Interviewer: The binder covers a patch of a bacterial DUF4440 domain-containing protein made up of a helix face, neighboring strands and several loops.

The target sequence is MRWPTYLLLGIVLAVGPLPSSNAGEESRQEKSAGQTSGLADEVRKELLDARETAWRSFFRKDLGVVERILAPELIAIQQSSDRWDNRTGVIALAKAMNEQGVQLLRLEFPRTEIQLFGDTAILYYTYIFETGLKGKSVVDGGRGTEIFVRRDGKWVDVGWHLDNGPFSHVNGGWNRLGEGLPAPTGTAPR

The starting design, an 83-residue minibinder, is MKKMKNRKLTFAEEQTLKILAKFITPDPEVHKKFDEVFKKYADDSNKIFEGMMEVLEENYPDDKERLDFAEELFDEIAELFDK

Predicted complex (target, then binder):
């Protein structure tokens, strides 16, 4: 069960290894830890988990998770939309998808880059997802920019912009979406 | 096809319909034609469904399975929106 799995993971993490009493010493032991490329592995994991939660909760029957992670000031630009959306509209869309019986079958992010500015994180990524309805499935994808803000120790989703990106309706584009294809040096791909 | 109470679709309903239409066809050129239907009939929900069906009939005239699926799906969506 997906819901029990998320709950169990949360409980396990909360009651797992004893808390280290050396948290302050770890900070001091990172003496050269200015703005290095080593965005803390823990912060990166938190943000990847927050994005995973935001995307998966959109397709859940219980909308409580999406309602908790989406900020009241959300601005969202959906794939192929010429209009901006807000939190109310995003939740209404999630509800409609669930009521029609749309299921999330696959979710992947082949490339992710993260910029951190204090308590604001900007994720740039490619995405691929597959949904199911009535025995049919659709694979879709594109590029995303998504913004999280840390509030009360949690990453809250304040918005995104999704595009369709350049991909083929055949598998050729799916495996390379968002890898920053090199400039052409010769033969065009087939 | 069933008719719903004619009205302007909400933004969420329009997005719902656009997303669900991907289960009928993934072809981005057909979806561009759907976008023109939404623009042309913005205040007339039943004409949106009819226009989308016409686009499908023009692009898939011999694909009975796809056209039958689309009609059934649009009927279900219209029922959802009429609630």
């Amino acid at each position: 069960m997906r819901w029990p799995t998320y709950l169990l993971l949360g409980i396990v993490l909360a009651v797992g290894p004893l808390p280290s009493s050396n948290a302050g010493e770890e900070s001091r032991q990172e003496k050269s830890a200015g703005q290095t490329s080593g965005l803390a592995d823990e912060v990166r994991k938190e943000l990847l988990d927050a994005r995973e939660t935001a995307w998966r909760s959109f397709f859940r029957k219980d909308l409580g998770v999406v309602e908790r992670i989406l900020a009241p000031e959300l601005i969202a630009i959906q794939q192929s939309s010429d209009r901006w959306d807000n939190r109310t509209g995003v939740i209404a869309l999630a509800k409609a998808m669930n009521e029609q019986g749309v299921q999330l079958l696959r979710l992947e992010f082949p490339r992710t880059e993260i910029q951190l500015f204090g308590d604001t994180a900007i994720l740039y990524y490619t995405y691929i997802f597959e949904t199911g309805l009535k025995g049919k499935s659709v694979v879709d994808g594109g590029r995303g920019t998504e913004i999280f803000v840390r509030r009360d120790g949690k990453w809250v989703d304040v918005g995104w912009h999704l595009d369709n990106g350049p991909f083929s309706h055949v598998n050729g584009g799916w495996n390379r979406l968002g890898e920053g294809l090199p400039a052409p040096t010769g033969t065009a791909p087939r | 096809m069933k008719k719903m109470k004619n009205r302007k679709l909400t933004f969420a309903e329009e997005q719902t319909l656009k997303i669900l239409a991907k289960f009928i066809t993934p072809d981005p050129e057909v979806h561009k034609k759907f976008d023109e239907v939404f623009k042309k009939y913005a205040d007339d929900s039943n004409k949106i469904f009819e226009g989308m069906m016409e686009v499908l009939e023009e692009n898939y005239p011999d694909d009975k399975e796809r056209l039958d699926f689309a009609e059934e799906l649009f009927d279900e969506i219209a029922e959802l929106f009429d609630k």

How do they meet?

Designer: The binder's first helix lies across the patch, with its fourth alongside. All structures and binding effects here are computed, and none is measured.

Interviewer: The starting design is the current lead. Its L20 rests against target Q100. Does the L20F mutant bind more tightly?

Designer: No, predicted binding is far weaker. The ring reaches target V102 and L133 as well as Q100, but binder A12 loses target A92. The extra bulk may disturb how the helix sits.

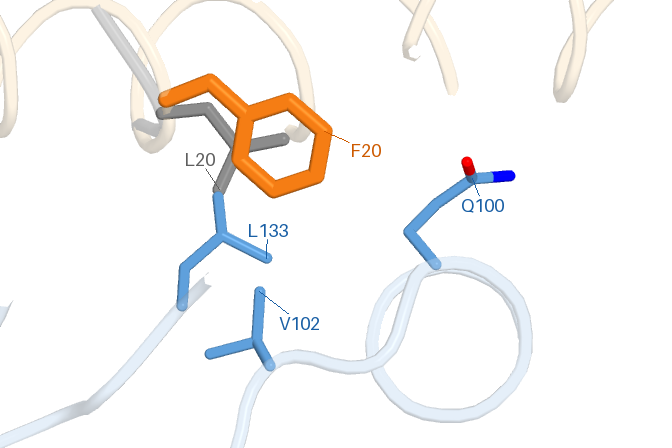
L20F near target Q100, V102 and L133, with the old side chain gray, the new one orange and target residues blue. Here and below, any dashes link polar atoms that lie close in one sampled model; only those that persist from model to model count as bonds in the text.

Interviewer: Binder F23 lies against target T131, G132, L133, K136, S137 and V138. With F23V as the only difference, would binding stay the same?

Designer: No, it is predicted to fall sharply, and the binder has no reliable placement. Valine is probably too short to cover that surface as a flat ring does.

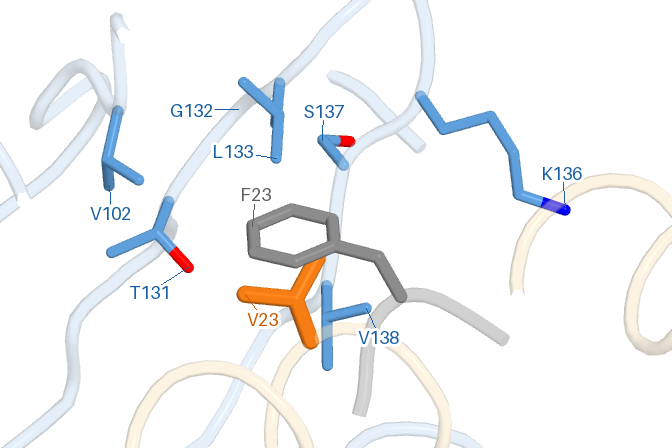
F23V with target T131 to L133 and K136 to V138.

Interviewer: Say we make E76I, where the binder's glutamate forms a salt bridge with target K134. Gain, loss or no real change?

Designer: A predicted loss. Isoleucine only grazes target Q100 and K134. Losing the charge pair may matter in this design, or a branched, nonpolar side chain may suit these polar neighbors poorly.

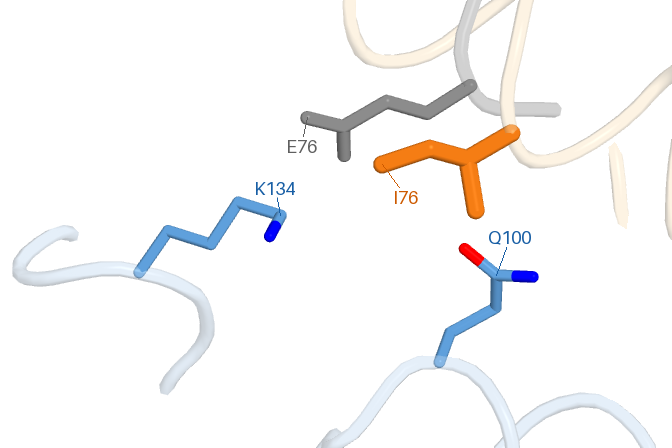
E76I beside target Q100 and K134.

Interviewer: Take T16F+F23Y+G51A. Binder T16 touches target A96 and M97, F23 covers the strands, and G51 has no stable contact. Is binding tighter?

Designer: No, it is computed to be weaker. F16 adds target L93 and Q100, Y23 keeps the ring's contacts and hydrogen-bonds to target T131, and A51 stays off the interface. Binder A12 and L80 lose target A92 and Q100, respectively. No single substitution can be blamed.

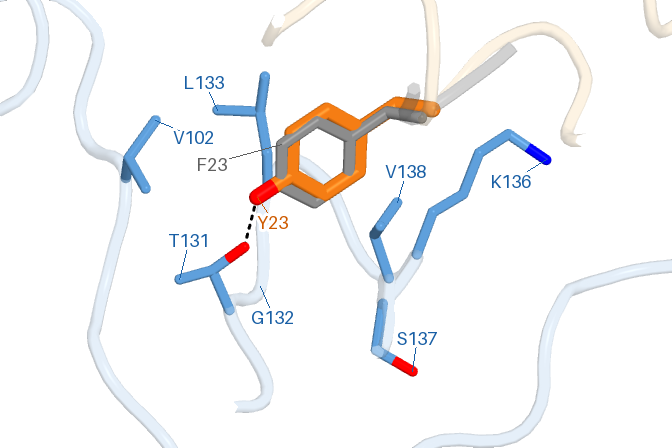
F23Y with target T131 to L133 and K136 to V138.

Interviewer: Binder F11 sits against target R83 and D85, F23 on the strands, and F69 against target K134 and K136. Would F11M+F23R+F69R leave binding unchanged?

Designer: No, the prediction drops steeply, with no dependable arrangement of the complex. Removing three rings and placing arginines near target lysines could cost packing and add repulsion, though the effects cannot be separated.

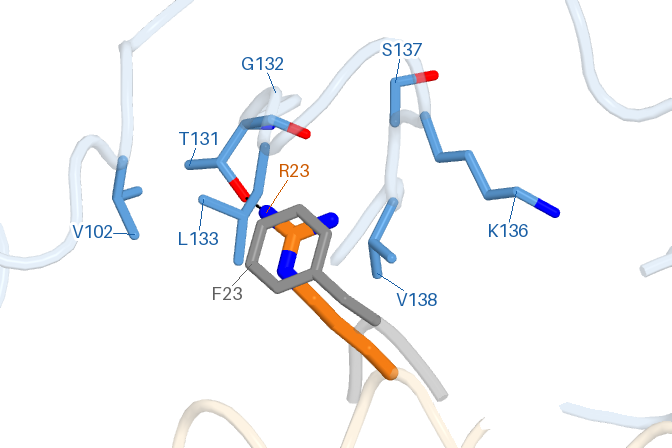
F23R with target T131 to L133 and K136 to V138.

Interviewer: Suppose binder L20, against target Q100, takes the substitution L20K. Gain, loss or neither?

Designer: A modelled loss. Lysine hydrogen-bonds to target Q100 and touches L133, but the binder shifts. It gains contacts near its N-terminus while T16, I19 and F69 lose target A96, L93 and K136, respectively. The new bond apparently does not compensate.

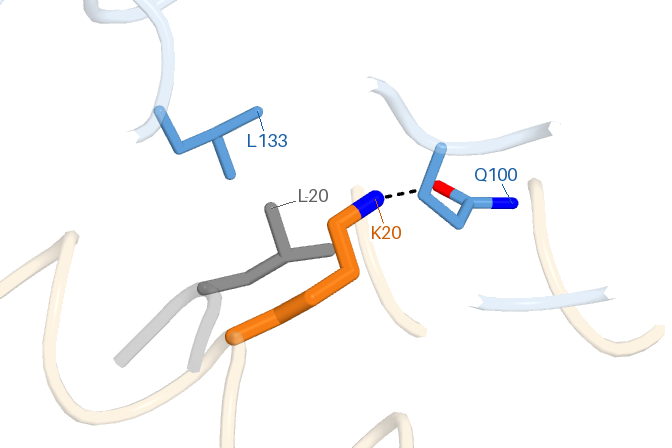
L20K near target Q100 and L133.

Interviewer: Binder F69 leans on target K134 and K136. Does F69D bind more tightly than the current lead?

Designer: No, weaker binding is expected. Aspartate forms a salt bridge with target K136, but the K134 contact goes and the binder moves. A ring against the lysines' hydrocarbon stems may be worth more than an exposed charge pair.

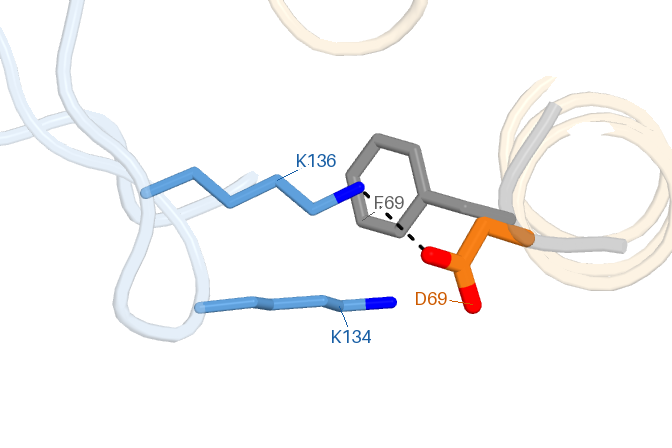
F69D beside target K134 and K136.

Interviewer: Binder K22 hydrogen-bonds to target Q79 and pairs with D140, F69 meets those lysines, and L80 touches target E99 and Q100. Would binding hold steady with K22Q+F69I+L80A?

Designer: No, it is predicted to decrease. Q22 merely brushes target V138, I69 keeps only K136, and A80 hardly reaches Q100. The binder shifts, and its L73 picks up target K134. Lost polar bonds and reduced packing could both contribute.

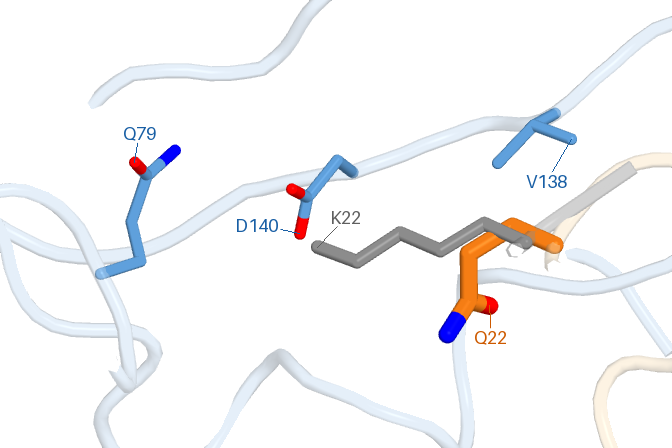
K22Q with target Q79, V138 and D140.

Interviewer: Binder I77 only skims target Q100. What does I77A bring: gain, loss or no real change?

Designer: A large predicted gain, making this the current lead. Alanine also just skims Q100, so its own contacts do not explain it. The binder resettles: A12 meets target L93, T16 trades A96 for Q100, E72 reaches K134, and I19 leaves L93. Perhaps the smaller side chain lets the helices sit better.

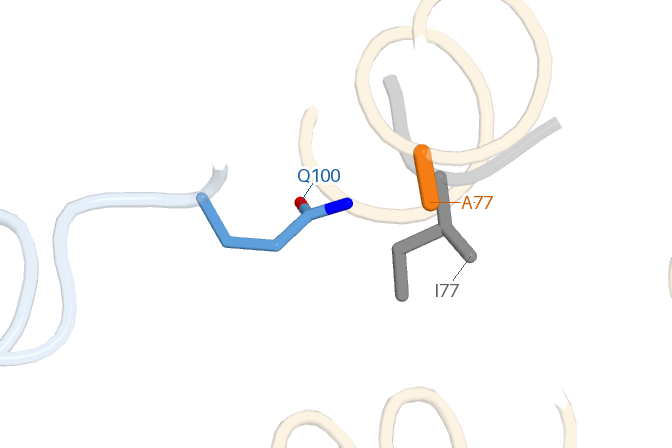
I77A near target Q100.

Interviewer: On that lead, F11 touches target R83 and D85, T16 touches Q100, and P26 has no lasting contact. Does F11P+T16F+P26D bind more tightly?

Designer: Yes, in the prediction, and it becomes the current lead. P11 keeps both partners, F16 spreads over target L93, A96, M97 and Q100, and D26 touches R190. As the binder shifts, L9 and A12 form backbone hydrogen bonds with target R83 and D85, although binder K8 nears the like-charged R83. The ring plausibly suits the largely nonpolar helix face, and proline a helix start. Still, T16F also appears in a weaker mutant, so the credit belongs to the set.

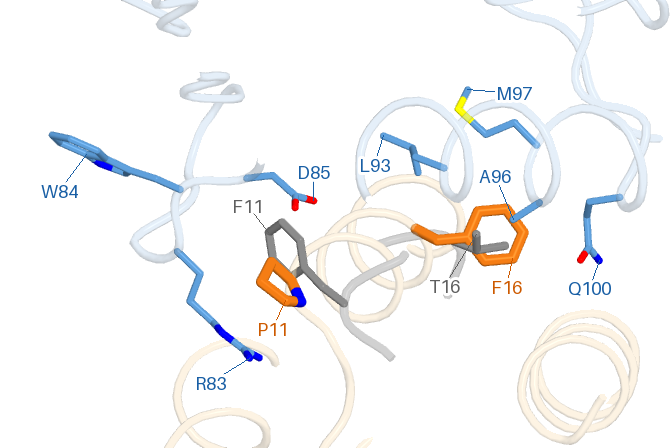
T16F and F11P with target R83 to D85, L93, A96, M97 and Q100.

Interviewer: Binder E76 now hydrogen-bonds to target Q100 besides pairing with K134. With E76S alone, would binding remain the same?

Designer: Yes, about the same is predicted, so the lead stays. Serine keeps the Q100 bond without the salt bridge. That bridge seems dispensable here, perhaps because binder E72 also pairs with target K134.

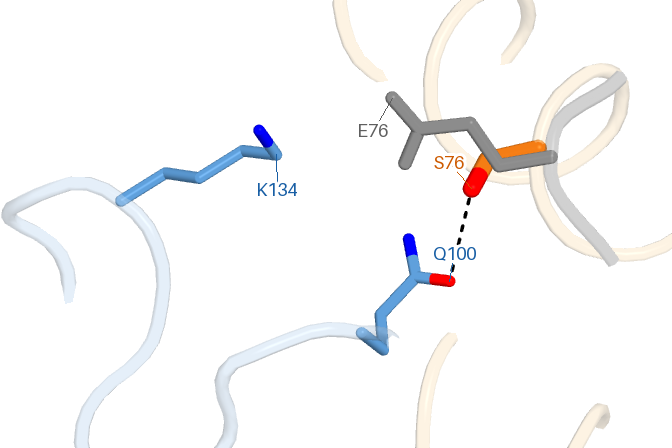
E76S beside target Q100 and K134.

Interviewer: Binder F16 covers the target helix, L20 touches target Q100, and A77 grazes it. Say we introduce F16M+L20F+A77M. Gain, loss or neither?

Designer: A large computed loss. M16 gives up target M97, F20 adds V102 and L133, and M77 has no stable contact. Binder E72, E76 and L80 lose interactions too. L20F is damaging alone in the starting design, making it a suspect, but the others may contribute.

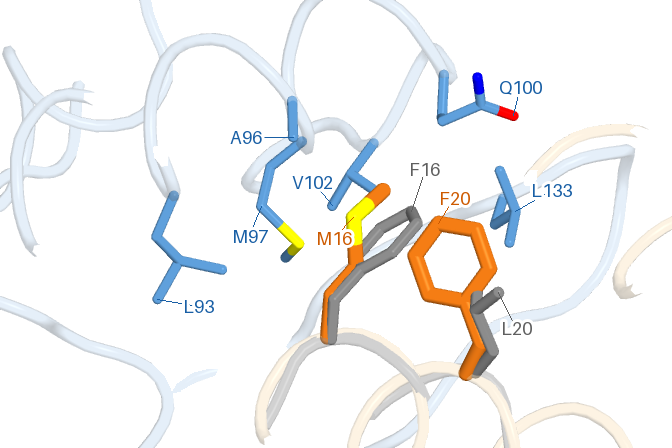
F16M and L20F with target L93, A96, M97, Q100, V102 and L133.

Interviewer: With binder A77 only just reaching target Q100, does A77Q bind more tightly?

Designer: No, modelled binding is weaker. Glutamine hydrogen-bonds to Q100 and binder F16 gains target V102, but the backbone bonds to target R83 and D85 disappear. As with isoleucine, a larger side chain here may change the binder's seating unfavorably.

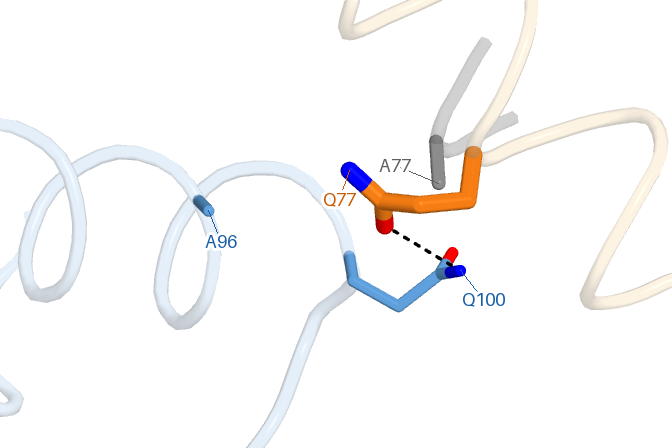
A77Q near target A96 and Q100.

Interviewer: Binder E76 bonds to target Q100 and K134. If E76Y were the only change, would binding stay level?

Designer: Yes, it is expected to stay about level, and the lead is kept. Tyrosine rests on Q100 without either bond, while binder I19 and E72 lose packing against target L93 and K134. This position appears tolerant in the current lead, where isoleucine is untested.

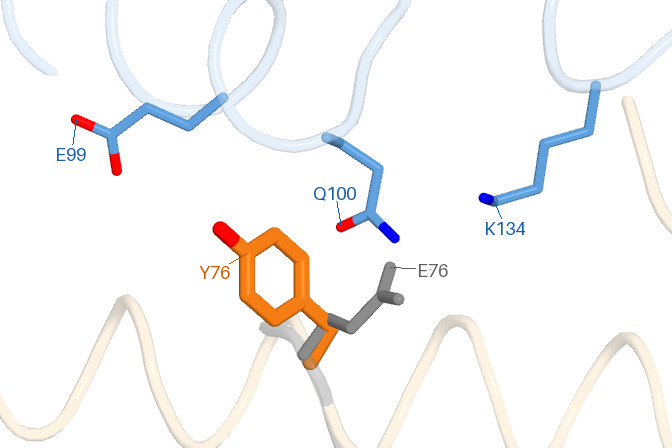
E76Y with target E99, Q100 and K134.

Interviewer: Binder L9 and A12 make backbone bonds to target R83 and D85, A12 also touches G89 and L93, and L20 meets Q100. Gain, loss or no change for L9I+A12R+L20I?

Designer: A large predicted loss. R12 forms a salt bridge with target D85 and keeps G89, and I20 retains Q100. But the binder shifts, both backbone bonds go, and its Q15 loses a bond to target Q79. Arginine may be too bulky for this close approach, though it is not tested alone.

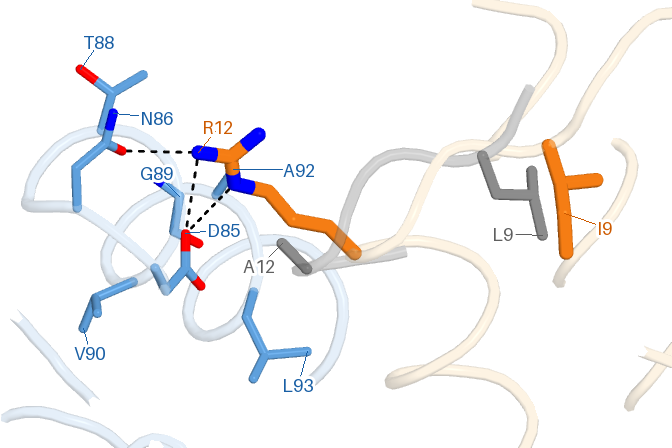
A12R and L9I with target D85, G89, A92 and L93.

Interviewer: Binder L20, D26 and L80 touch target Q100, R190 and E99, respectively. Is L20K+D26N+L80I a tighter binder?

Designer: No, predicted binding is essentially unchanged, so the lead stands. K20 hydrogen-bonds to target Q100, N26 moves to N171, and I80 contacts A96, E99 and Q100. Since L20K alone weakens the starting design's prediction, either this lead accommodates it or the other substitutions offset it.

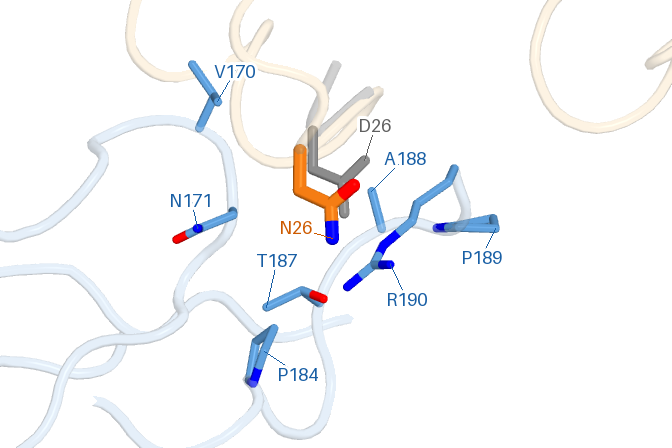
D26N with target N171, P189 and R190.

Interviewer: Binder D26 lies against target R190. Would D26S leave binding the same?

Designer: Yes, roughly the same in the prediction, and it is not carried forward. S26 makes a backbone-to-backbone hydrogen bond with target P189, which suggests this loop position does not need a charge.

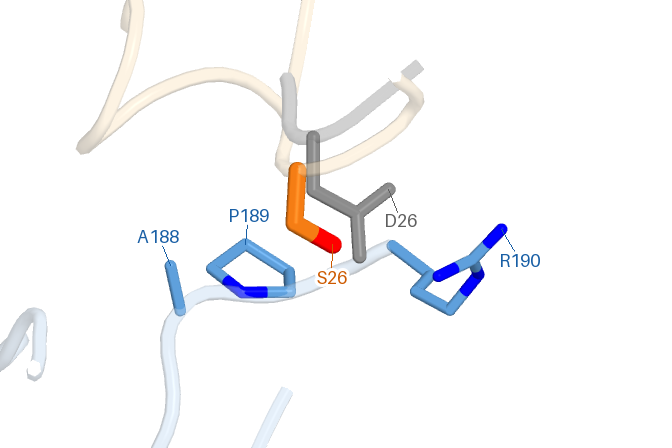
D26S near target A188, P189 and R190.

Interviewer: Which design is best overall?

Designer: The one carrying F11P+T16F+P26D+I77A. It is predicted to bind far better than the start, with a confidently modelled interface.

Its sequence is MKKMKNRKLTPAEEQFLKILAKFITDDPEVHKKFDEVFKKYADDSNKIFEGMMEVLEENYPDDKERLDFAEELFDEAAELFDK

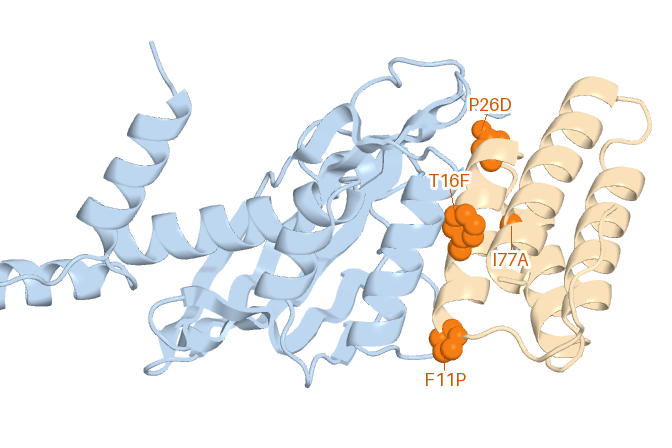
The final complex, with the target pale blue, the binder pale orange and side chains differing from the start as orange spheres.

Interviewer: What does this target want from a binder?

Designer: The predictions favor broad packing from the binder's first helix: F23 on the target surface from T131 to V138, F16 and I19 on the helix around L93 and M97, and leucine at 20 against Q100. The best design also has P11 and a small A12 beside the target's R83 to D85 loop, with E14 pairing with R83 and K22 with D140, though these are not tested individually.

On the binder's fourth helix, the predictions favor a ring at 69 against target K134 and K136, and alanine at 77. Binder positions 26 and 76 accept some variation in the final design. The models argue against shrinking 23 to valine, phenylalanine at 20, aspartate at 69 and larger side chains at 77. They also discourage adding a hydrogen bond or salt bridge at the expense of existing packing or backbone contacts.